Designing a minibinder against a Nocardiopsis kunsanensis protein

The target was a putative restriction endonuclease domain-containing protein, or possibly one domain of it: MRSLRTVTVRIPDSEDRYVPDLAVVPTAVARSEVWLRSAEDLELAVEAVSSSSALHDWKARIKGYARAGVPLYLVTDPSKGGIALFSVPEGGKYQTVERAVPGASVHLGAPFALGIEAAALLQ

The starting design was a 66-residue minibinder: LEGLSPEERERVRRRREREHREKMRRLRRLIRLLAEASDEPIRANLTQPEGGTTSYTLTRGKVEEL

Predicted structure:
Amino acid sequence: MRSLRTVTVRIPDSEDRYVPDLAVVPTAVARSEVWLRSAEDLELAVEAVSSSSALHDWKARIKGYARAGVPLYLVTDPSKGGIALFSVPEGGKYQTVERAVPGASVHLGAPFALGIEAAALLQ
Amino acid sequence: LEGLSPEERERVRRRREREHREKMRRLRRLIRLLAEASDEPIRANLTQPEGGTTSYTLTRGKVEEL
């Protein structure tokens, strides 16, 4: 049984699937094969982009994660020197975005209650 | 990579490997920050360069690989 190999986010009404670089779920959910069928249990998805990543792919990913209802989506871009935290997925769109460069922080709400200074994820 | 010499292909491969290692290092740092903030057990799955996944249990500053 391959219950913990990959967290795949299926996009509603689409054949699109995304595998985030880092996925955070509650431990009880992570044991069950059921959570592989739904993104509703995913608390945080993180993507680290390369300098030449296609902008179109990231725009599509942002919309996809919002449609899937992923509460927190964090994008880091070391080549451009910034991070962005997307939150409050409603109506297929994230309603909030918080951006930071080194010297500034983004703030993960519940369940983490954590401020992350951008240099920690860029350097 | 049809227009690249063997030496150029090797340089590209080494650069990609360094970029992947740096990416993993930064993501592992994020895992540690999340562990320090977590009051409840949570699971983090990190996808490796070749598609494999490493799972961690995070709580109160502890990171345990499964």
């Amino acid at each position: 049984m391959r219950s913990l190999r990959t967290v795949t986010v299926r996009i509603p009404d689409s054949e699109d699937r995304y595998v985030p670089d880092l996925a955070v779920v509650p431990t009880a959910v992570a044991r069950s094969e059921v959570w592989l069928r739904s993104a509703e249990d995913l608390e945080l998805a993180v993507e680290a982009v390369s300098s030449s990543s296609a902008l179109h792919d990231w725009k599509a990913r942002i919309k996809g994660y919002a449609r899937a209802g992923v509460p927190l989506y964090l994008v880091t871009d070391p080549s451009k020197g910034g991070i962005a935290l997307f939150s409050v997925p409603e109506g297929g769109k994230y309603q909030t975005v918080e951006r930071a460069v080194p010297g500034a922080s983004v703030h993960l709400g519940a369940p983490f209650a954590l401020g992350i200074e951008a240099a920690a994820l860029l350097q | 990579l049809e227009g690249l010499s063997p030496e150029e292909r090797e340089r590209v491969r080494r650069r990609r490997e360094r970029e992947h290692r740096e990416k993993m290092r930064r993501l592992r740092r994020l895992i540690r920050l999340l562990a320090e903030a977590s009051d409840e057990p949570i699971r983090a799955n990190l996808t490796q360069p070749e598609g494999g996944t490493t799972s961690y249990t995070l709580t109160r500053g502890k990171v345990e690989e499964l």

The site had two adjoining parts. The binder's helix laid Leu30, Ile31, Leu34 and Ala37 on a hydrophobic patch formed by target Leu22, Leu44, Val46, Phe112, Leu114 and Leu121, while binder Lys23 made a salt bridge with target Asp21. Alongside, the binder's first strand paired with the target's backbone at Asp21, Ala23 and Val25. All structures and binding effects here are a prediction model's estimates, and none was measured.

Variant 1. Leu33Tyr replaced a helix residue that only grazed target Leu114, Ile116 and Ala120. Computed binding was essentially unchanged. The tyrosine packed against Ile116 and Ala120, so there seemed to be room for a ring here but little reward. The starting design was kept.

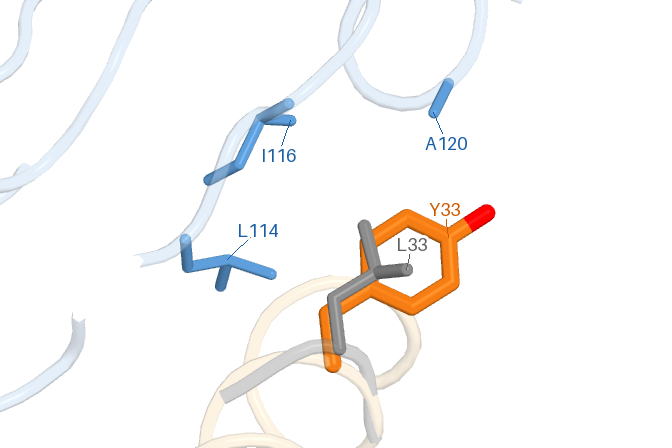
Leu33Tyr beside target Leu114, Ile116 and Ala120, with the old side chain in gray, the new one in orange and target residues in blue. Throughout, dashed lines are the polar contacts of just the one model drawn; the discussion ignores those that don't recur across predictions.

Variant 2. Arg29Asn + Leu34Tyr + Ile42Trp + Ser55Met altered the helix and both strands. Arg29 had hydrogen-bonded to the backbone of target Ala120 and Gln123, Leu34 had rested on Leu44 and Phe112, Ile42 on Val24 and Phe112, and Ser55 had brushed Leu4. This was expected to be a much weaker binder, and it could not be placed reliably on the target. Two bulky rings may have crowded Phe112, but no single substitution could be blamed.

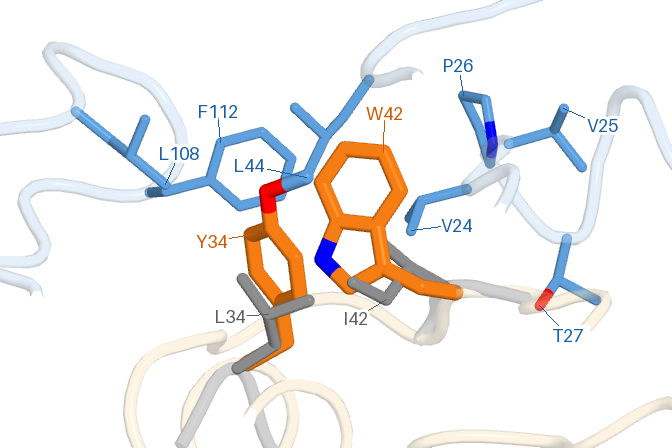
Ile42Trp and Leu34Tyr near target Val24, Leu44 and Phe112.

Variant 3. Thr53Lys changed a second-strand residue in light contact with target Leu4, Arg5 and Thr6. It was predicted to be tolerated, without a gain, and was not kept. The lysine packed on all three and hydrogen-bonded to the Leu4 backbone. Contacts with this possibly flexible end of the target may have been worth little.

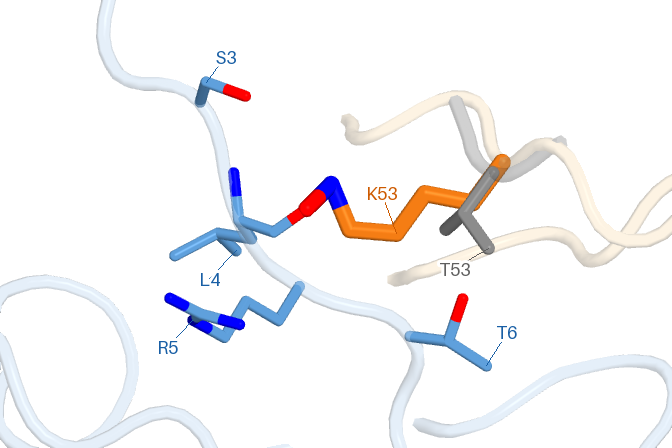
Thr53Lys beside target Leu4, Arg5 and Thr6.

Variant 4. Asn45Phe changed a first-strand residue that touched target Val7 and paired with the Ala23 backbone. Computed binding went up, making this the best design so far. The phenylalanine kept both contacts and also reached Val25, Ala30 and Arg37. Its ring probably covered a largely nonpolar surface that the small, polar asparagine had left open. Binder Lys23 also gained a hydrogen bond to the target Ala48 backbone.

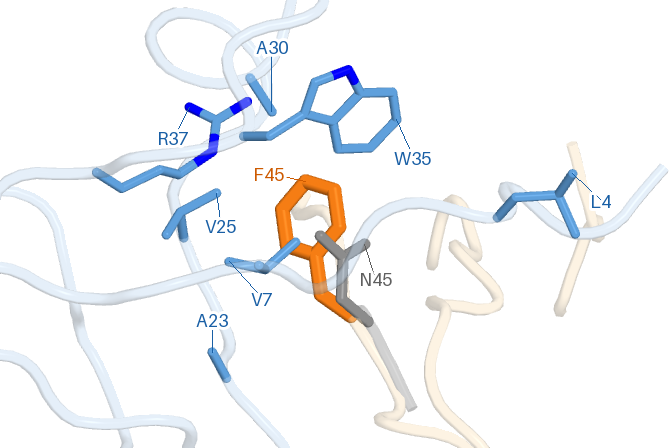
Asn45Phe among target Val7, Ala23, Val25, Ala30 and Arg37.

Variant 5. Arg43Glu, made on the Phe45 design, reversed the charge of a strand residue that paired with target Val25, packed on Thr27 and Ala30, and hydrogen-bonded to the Ala30 backbone. The calculation disfavored it. The glutamate formed a salt bridge with target Arg31 but lost the bond to Ala30, and binder Phe45 lost contact with Arg37. In this setting, a probably exposed salt bridge apparently did not repay those losses.

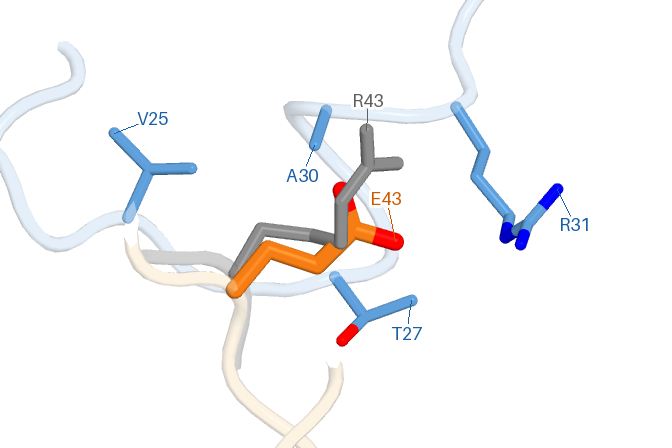
Arg43Glu near target Val25, Thr27, Ala30 and Arg31.

Variant 6. Leu33Pro + Phe45Leu replaced the helix residue skirting target Leu114, Ile116 and Ala120, and the ring lying on Val7, Val25, Ala30 and Arg37. The pair was expected to hurt. Pro33 packed on Leu114, while Leu45 touched Leu4 and Val7 but no longer Val25, Ala30 or Arg37. Proline lacks the backbone NH that a helix needs, and leucine covers less surface than phenylalanine, so either could have been responsible.

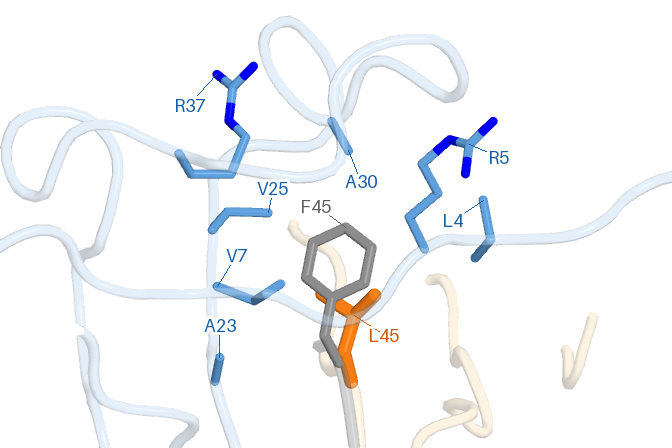
Phe45Leu near target Leu4, Val7, Val25, Ala30 and Arg37.

Variant 7. Thr53Val removed a hydroxyl from a residue that, in the Phe45 design, hydrogen-bonded to the backbone of target Ser3, Arg5 and Val7. Computed binding held about level, and the substitution was set aside. The valine simply packed on Thr6, suggesting that those hydrogen bonds had contributed little overall.

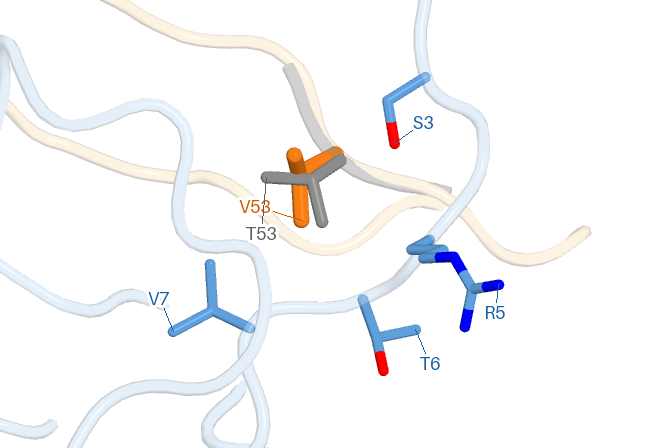
Thr53Val beside target Ser3, Arg5, Thr6 and Val7.

Variant 8. Ile31His changed a helix residue packed against target Leu22. It was predicted to be severely damaging. The histidine hardly reached Leu22, and binder Ala37 lost its contact with target Phe112. A flat, polar ring was presumably a poor substitute for an aliphatic side chain in the middle of the hydrophobic patch.

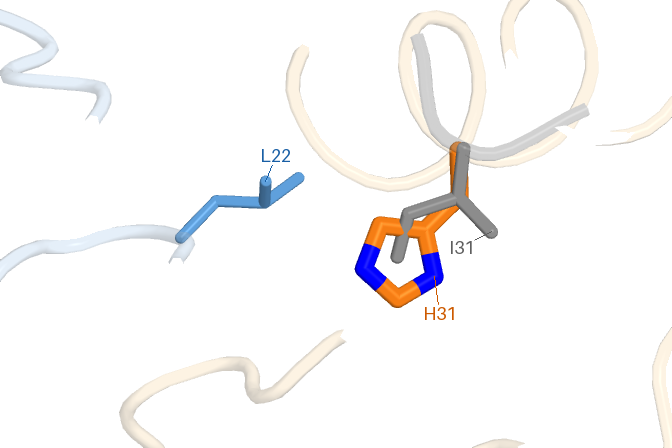
Ile31His next to target Leu22.

Variant 9. Leu46Ile altered the first-strand residue that also rested on target Leu22. Computed binding went down. The isoleucine made only glancing contact with Asp21 and Leu22. These two side chains are isomers, so shape was the likely cause: isoleucine branches nearer the backbone and puts less bulk at its tip.

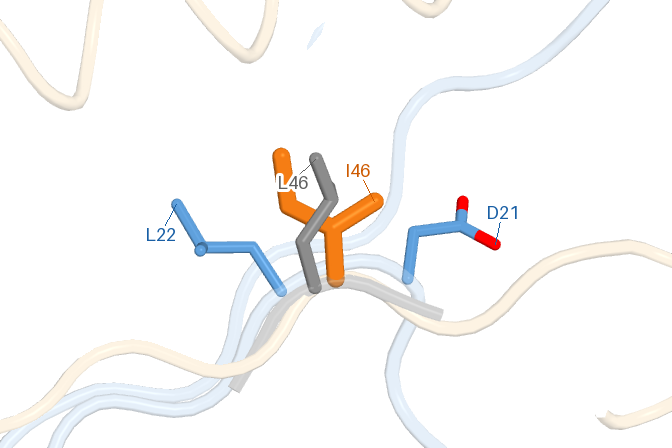
Leu46Ile beside target Asp21 and Leu22.

Variant 10. In Ile31Val + Pro41Asp + Phe45Met + Leu66Phe, the outgoing Ile31 had packed on target Leu22, Pro41 had bonded through its backbone to Thr27, Phe45 had covered the surface around Val25, and Leu66 had paired with Met1. The result was expected to be a weaker binder. Val31 still touched Leu22, Asp41 still paired with Thr27, and Phe66 just brushed Arg2. Met45 reached Val7, Val25 and Trp35 but not Ala30 or Arg37, and binder Glu40 came close to the like charge of target Glu43. Poorer packing and repulsion were both plausible causes.

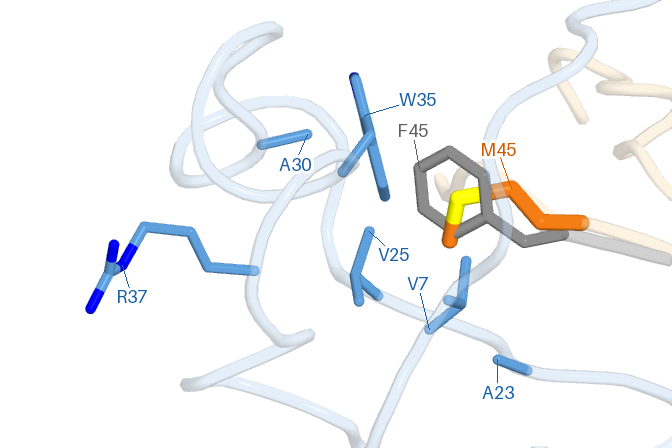
Phe45Met among target Val7, Val25, Ala30, Trp35 and Arg37.

Variant 11. Arg16Val + Arg26Asp + Gln48Phe + Leu66Ala included a well-connected helix residue: Arg26 packed on target Pro78, Leu121 and Leu122 and hydrogen-bonded to the Leu122 backbone. Arg16 had grazed Ser52, Gln48 had touched Arg2, and Leu66 had paired with Met1. The set was predicted to be tolerated but no better, and was not kept. Asp26 retained only packing on Leu122, Val16 made no lasting contact, Phe48 stayed on Arg2, and Ala66 brushed Met1. Either the lost contacts mattered little or gains offset them, such as binder Leu27 settling on target Val46.

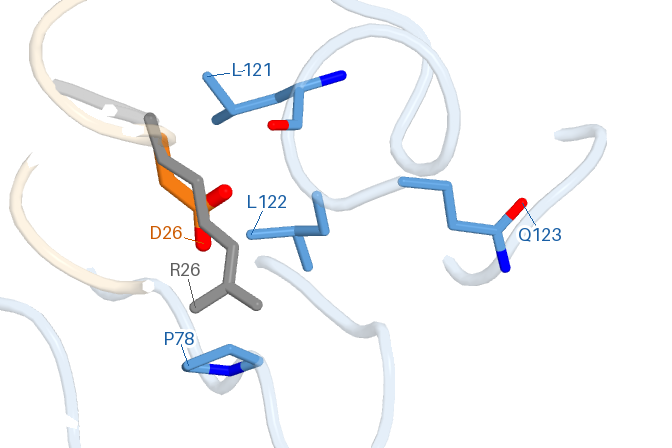
Arg26Asp near target Pro78, Leu121, Leu122 and Gln123.

Variant 12. Arg25Glu + Leu46Ile changed a helix residue bonded to the backbone of target Gln123, along with the leucine on target Leu22. The calculation disfavored the pair. Glu25 had no stable contact with the target, and Ile46 again only skimmed Asp21 and Leu22. Since Leu46Ile alone had lowered computed binding, any added cost of Arg25Glu was unclear.

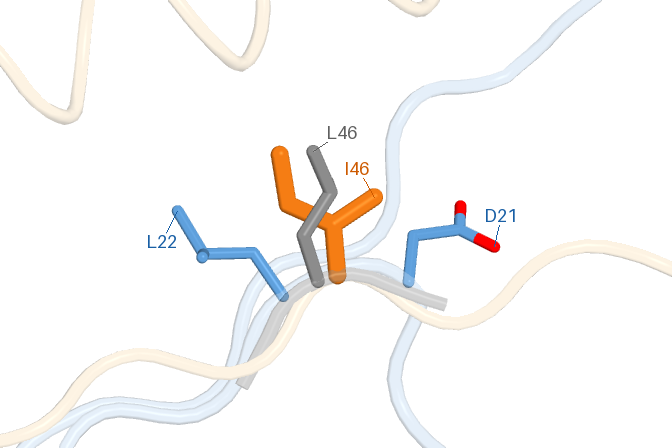
Leu46Ile, here combined with Arg25Glu, beside target Asp21 and Leu22.

Variant 13. Ile31Phe returned to the helix residue on target Leu22. Computed binding went down sharply. The phenylalanine still packed on Leu22, but binder Ala37 lost target Phe112 and binder Pro41 lost its backbone pairing with Thr27. Taken with histidine, this suggested that a ring fitted poorly here whatever its polarity, perhaps because it displaced neighboring parts of the binder.

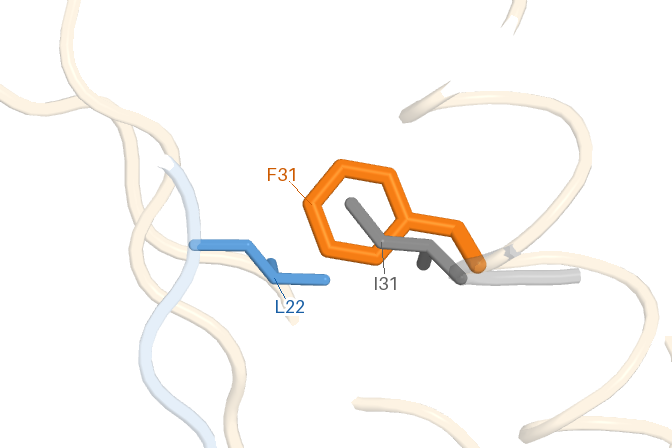
Ile31Phe next to target Leu22.

Variant 14. Gln48Glu + Thr53Ile changed the residue touching target Arg2 and the threonine bonded to Ser3, Arg5 and Val7. The calculation was about neutral, so the Phe45 design stayed the best so far. Glu48 formed no lasting salt bridge with Arg2, despite their opposite charges. Ile53 paired with the Arg5 backbone and packed on Arg5, Thr6 and Val7, again suggesting a permissive position.

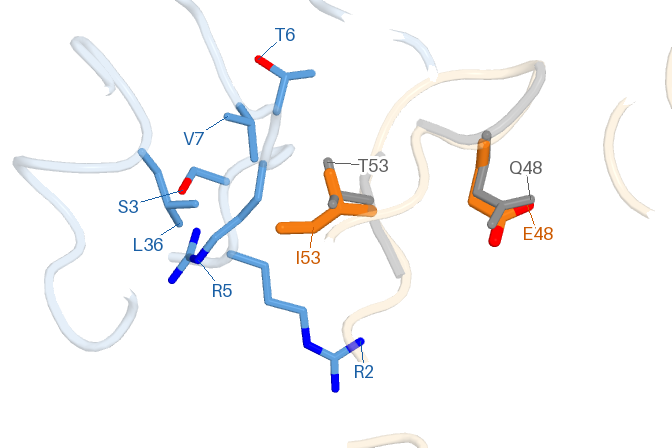
Thr53Ile and Gln48Glu near target Arg2, Arg5, Thr6 and Val7.

Variant 15. His20Asp + Ile42Phe + Arg43Glu + Thr53Val combined two new substitutions with two seen earlier. His20 had made no stable contact, Ile42 had packed on target Val24 and Phe112, Arg43 had bonded to Val25 and Ala30, and Thr53 to Ser3, Arg5 and Val7. The combination was predicted to be advantageous, and all four were carried forward. Phe42 spread across Val24, Val25, Pro26, Pro111 and Phe112, Glu43 bridged to Arg31, Val53 packed on Thr6, and Asp20 brushed Ser52. Alone, Arg43Glu had been disfavored and Thr53Val neutral, so fuller packing at position 42 was a plausible explanation, though it was never tested separately. The bond from binder Lys23 to target Ala48 disappeared, as in many disfavored variants, so its loss was a poor guide to the outcome.

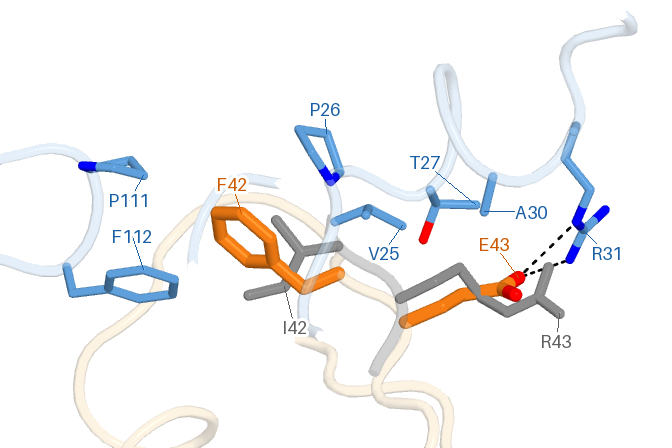
Ile42Phe and Arg43Glu near target Val25, Pro26, Arg31, Pro111 and Phe112.

Variant 16. Ser38Ile + Ser55Val replaced two serines, one in the loop after the helix and one in the second strand, neither in steady contact with the target. The pair was expected to help and was kept. Ile38 packed on target Phe112 and Val55 on Trp35. Each placed a branched hydrophobic group against an aromatic ring, probably extending the buried surface, although their separate contributions were unknown.

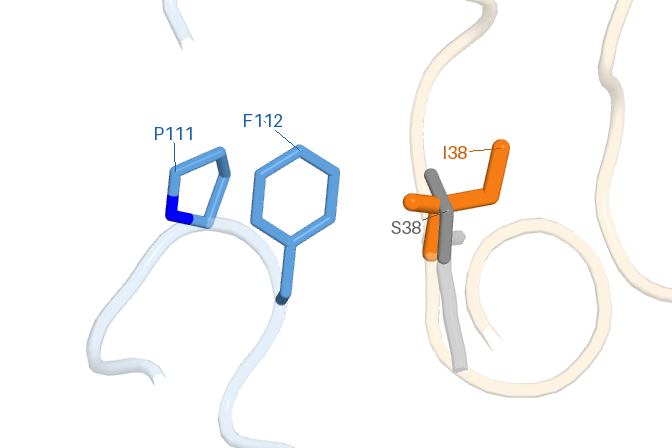
Ser38Ile beside target Pro111 and Phe112.

Variant 16 was the best design overall, with a confidently modelled interface and far stronger predicted binding than the start. It carried His20Asp + Ser38Ile + Ile42Phe + Arg43Glu + Asn45Phe + Thr53Val + Ser55Val.

Its sequence was: LEGLSPEERERVRRRREREDREKMRRLRRLIRLLAEAIDEPFEAFLTQPEGGVTVYTLTRGKVEEL

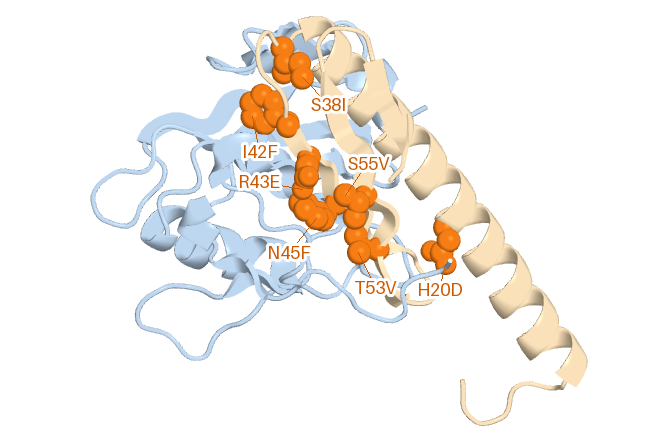
The final complex, with the target in pale blue, the binder in pale orange and the side chains that differ from the start as orange spheres.

For this target, the predictions favored backbone pairing along target Asp21, Ala23 and Val25, flanked by closely fitted hydrophobic side chains. Target Leu22 was best served by binder Ile31 and Leu46, with Leu30 and Leu34 covering the adjoining patch. Phenylalanine at binder position 45 suited the surface around target Val7 and Val25, the clearest gain from a single substitution. Within combinations, the predictions also favored Phe42 and Ile38 against target Phe112, and Val55 against target Trp35. Position 53 accepted varied side chains, and position 33 accepted tyrosine. The calculation disfavored rings at position 31, isoleucine at 46, and glutamate at 43 on its own. Combinations containing helical Pro33, a nonaromatic residue at 45, or Tyr34 with Trp42 also fared poorly, though the blame there could not be divided.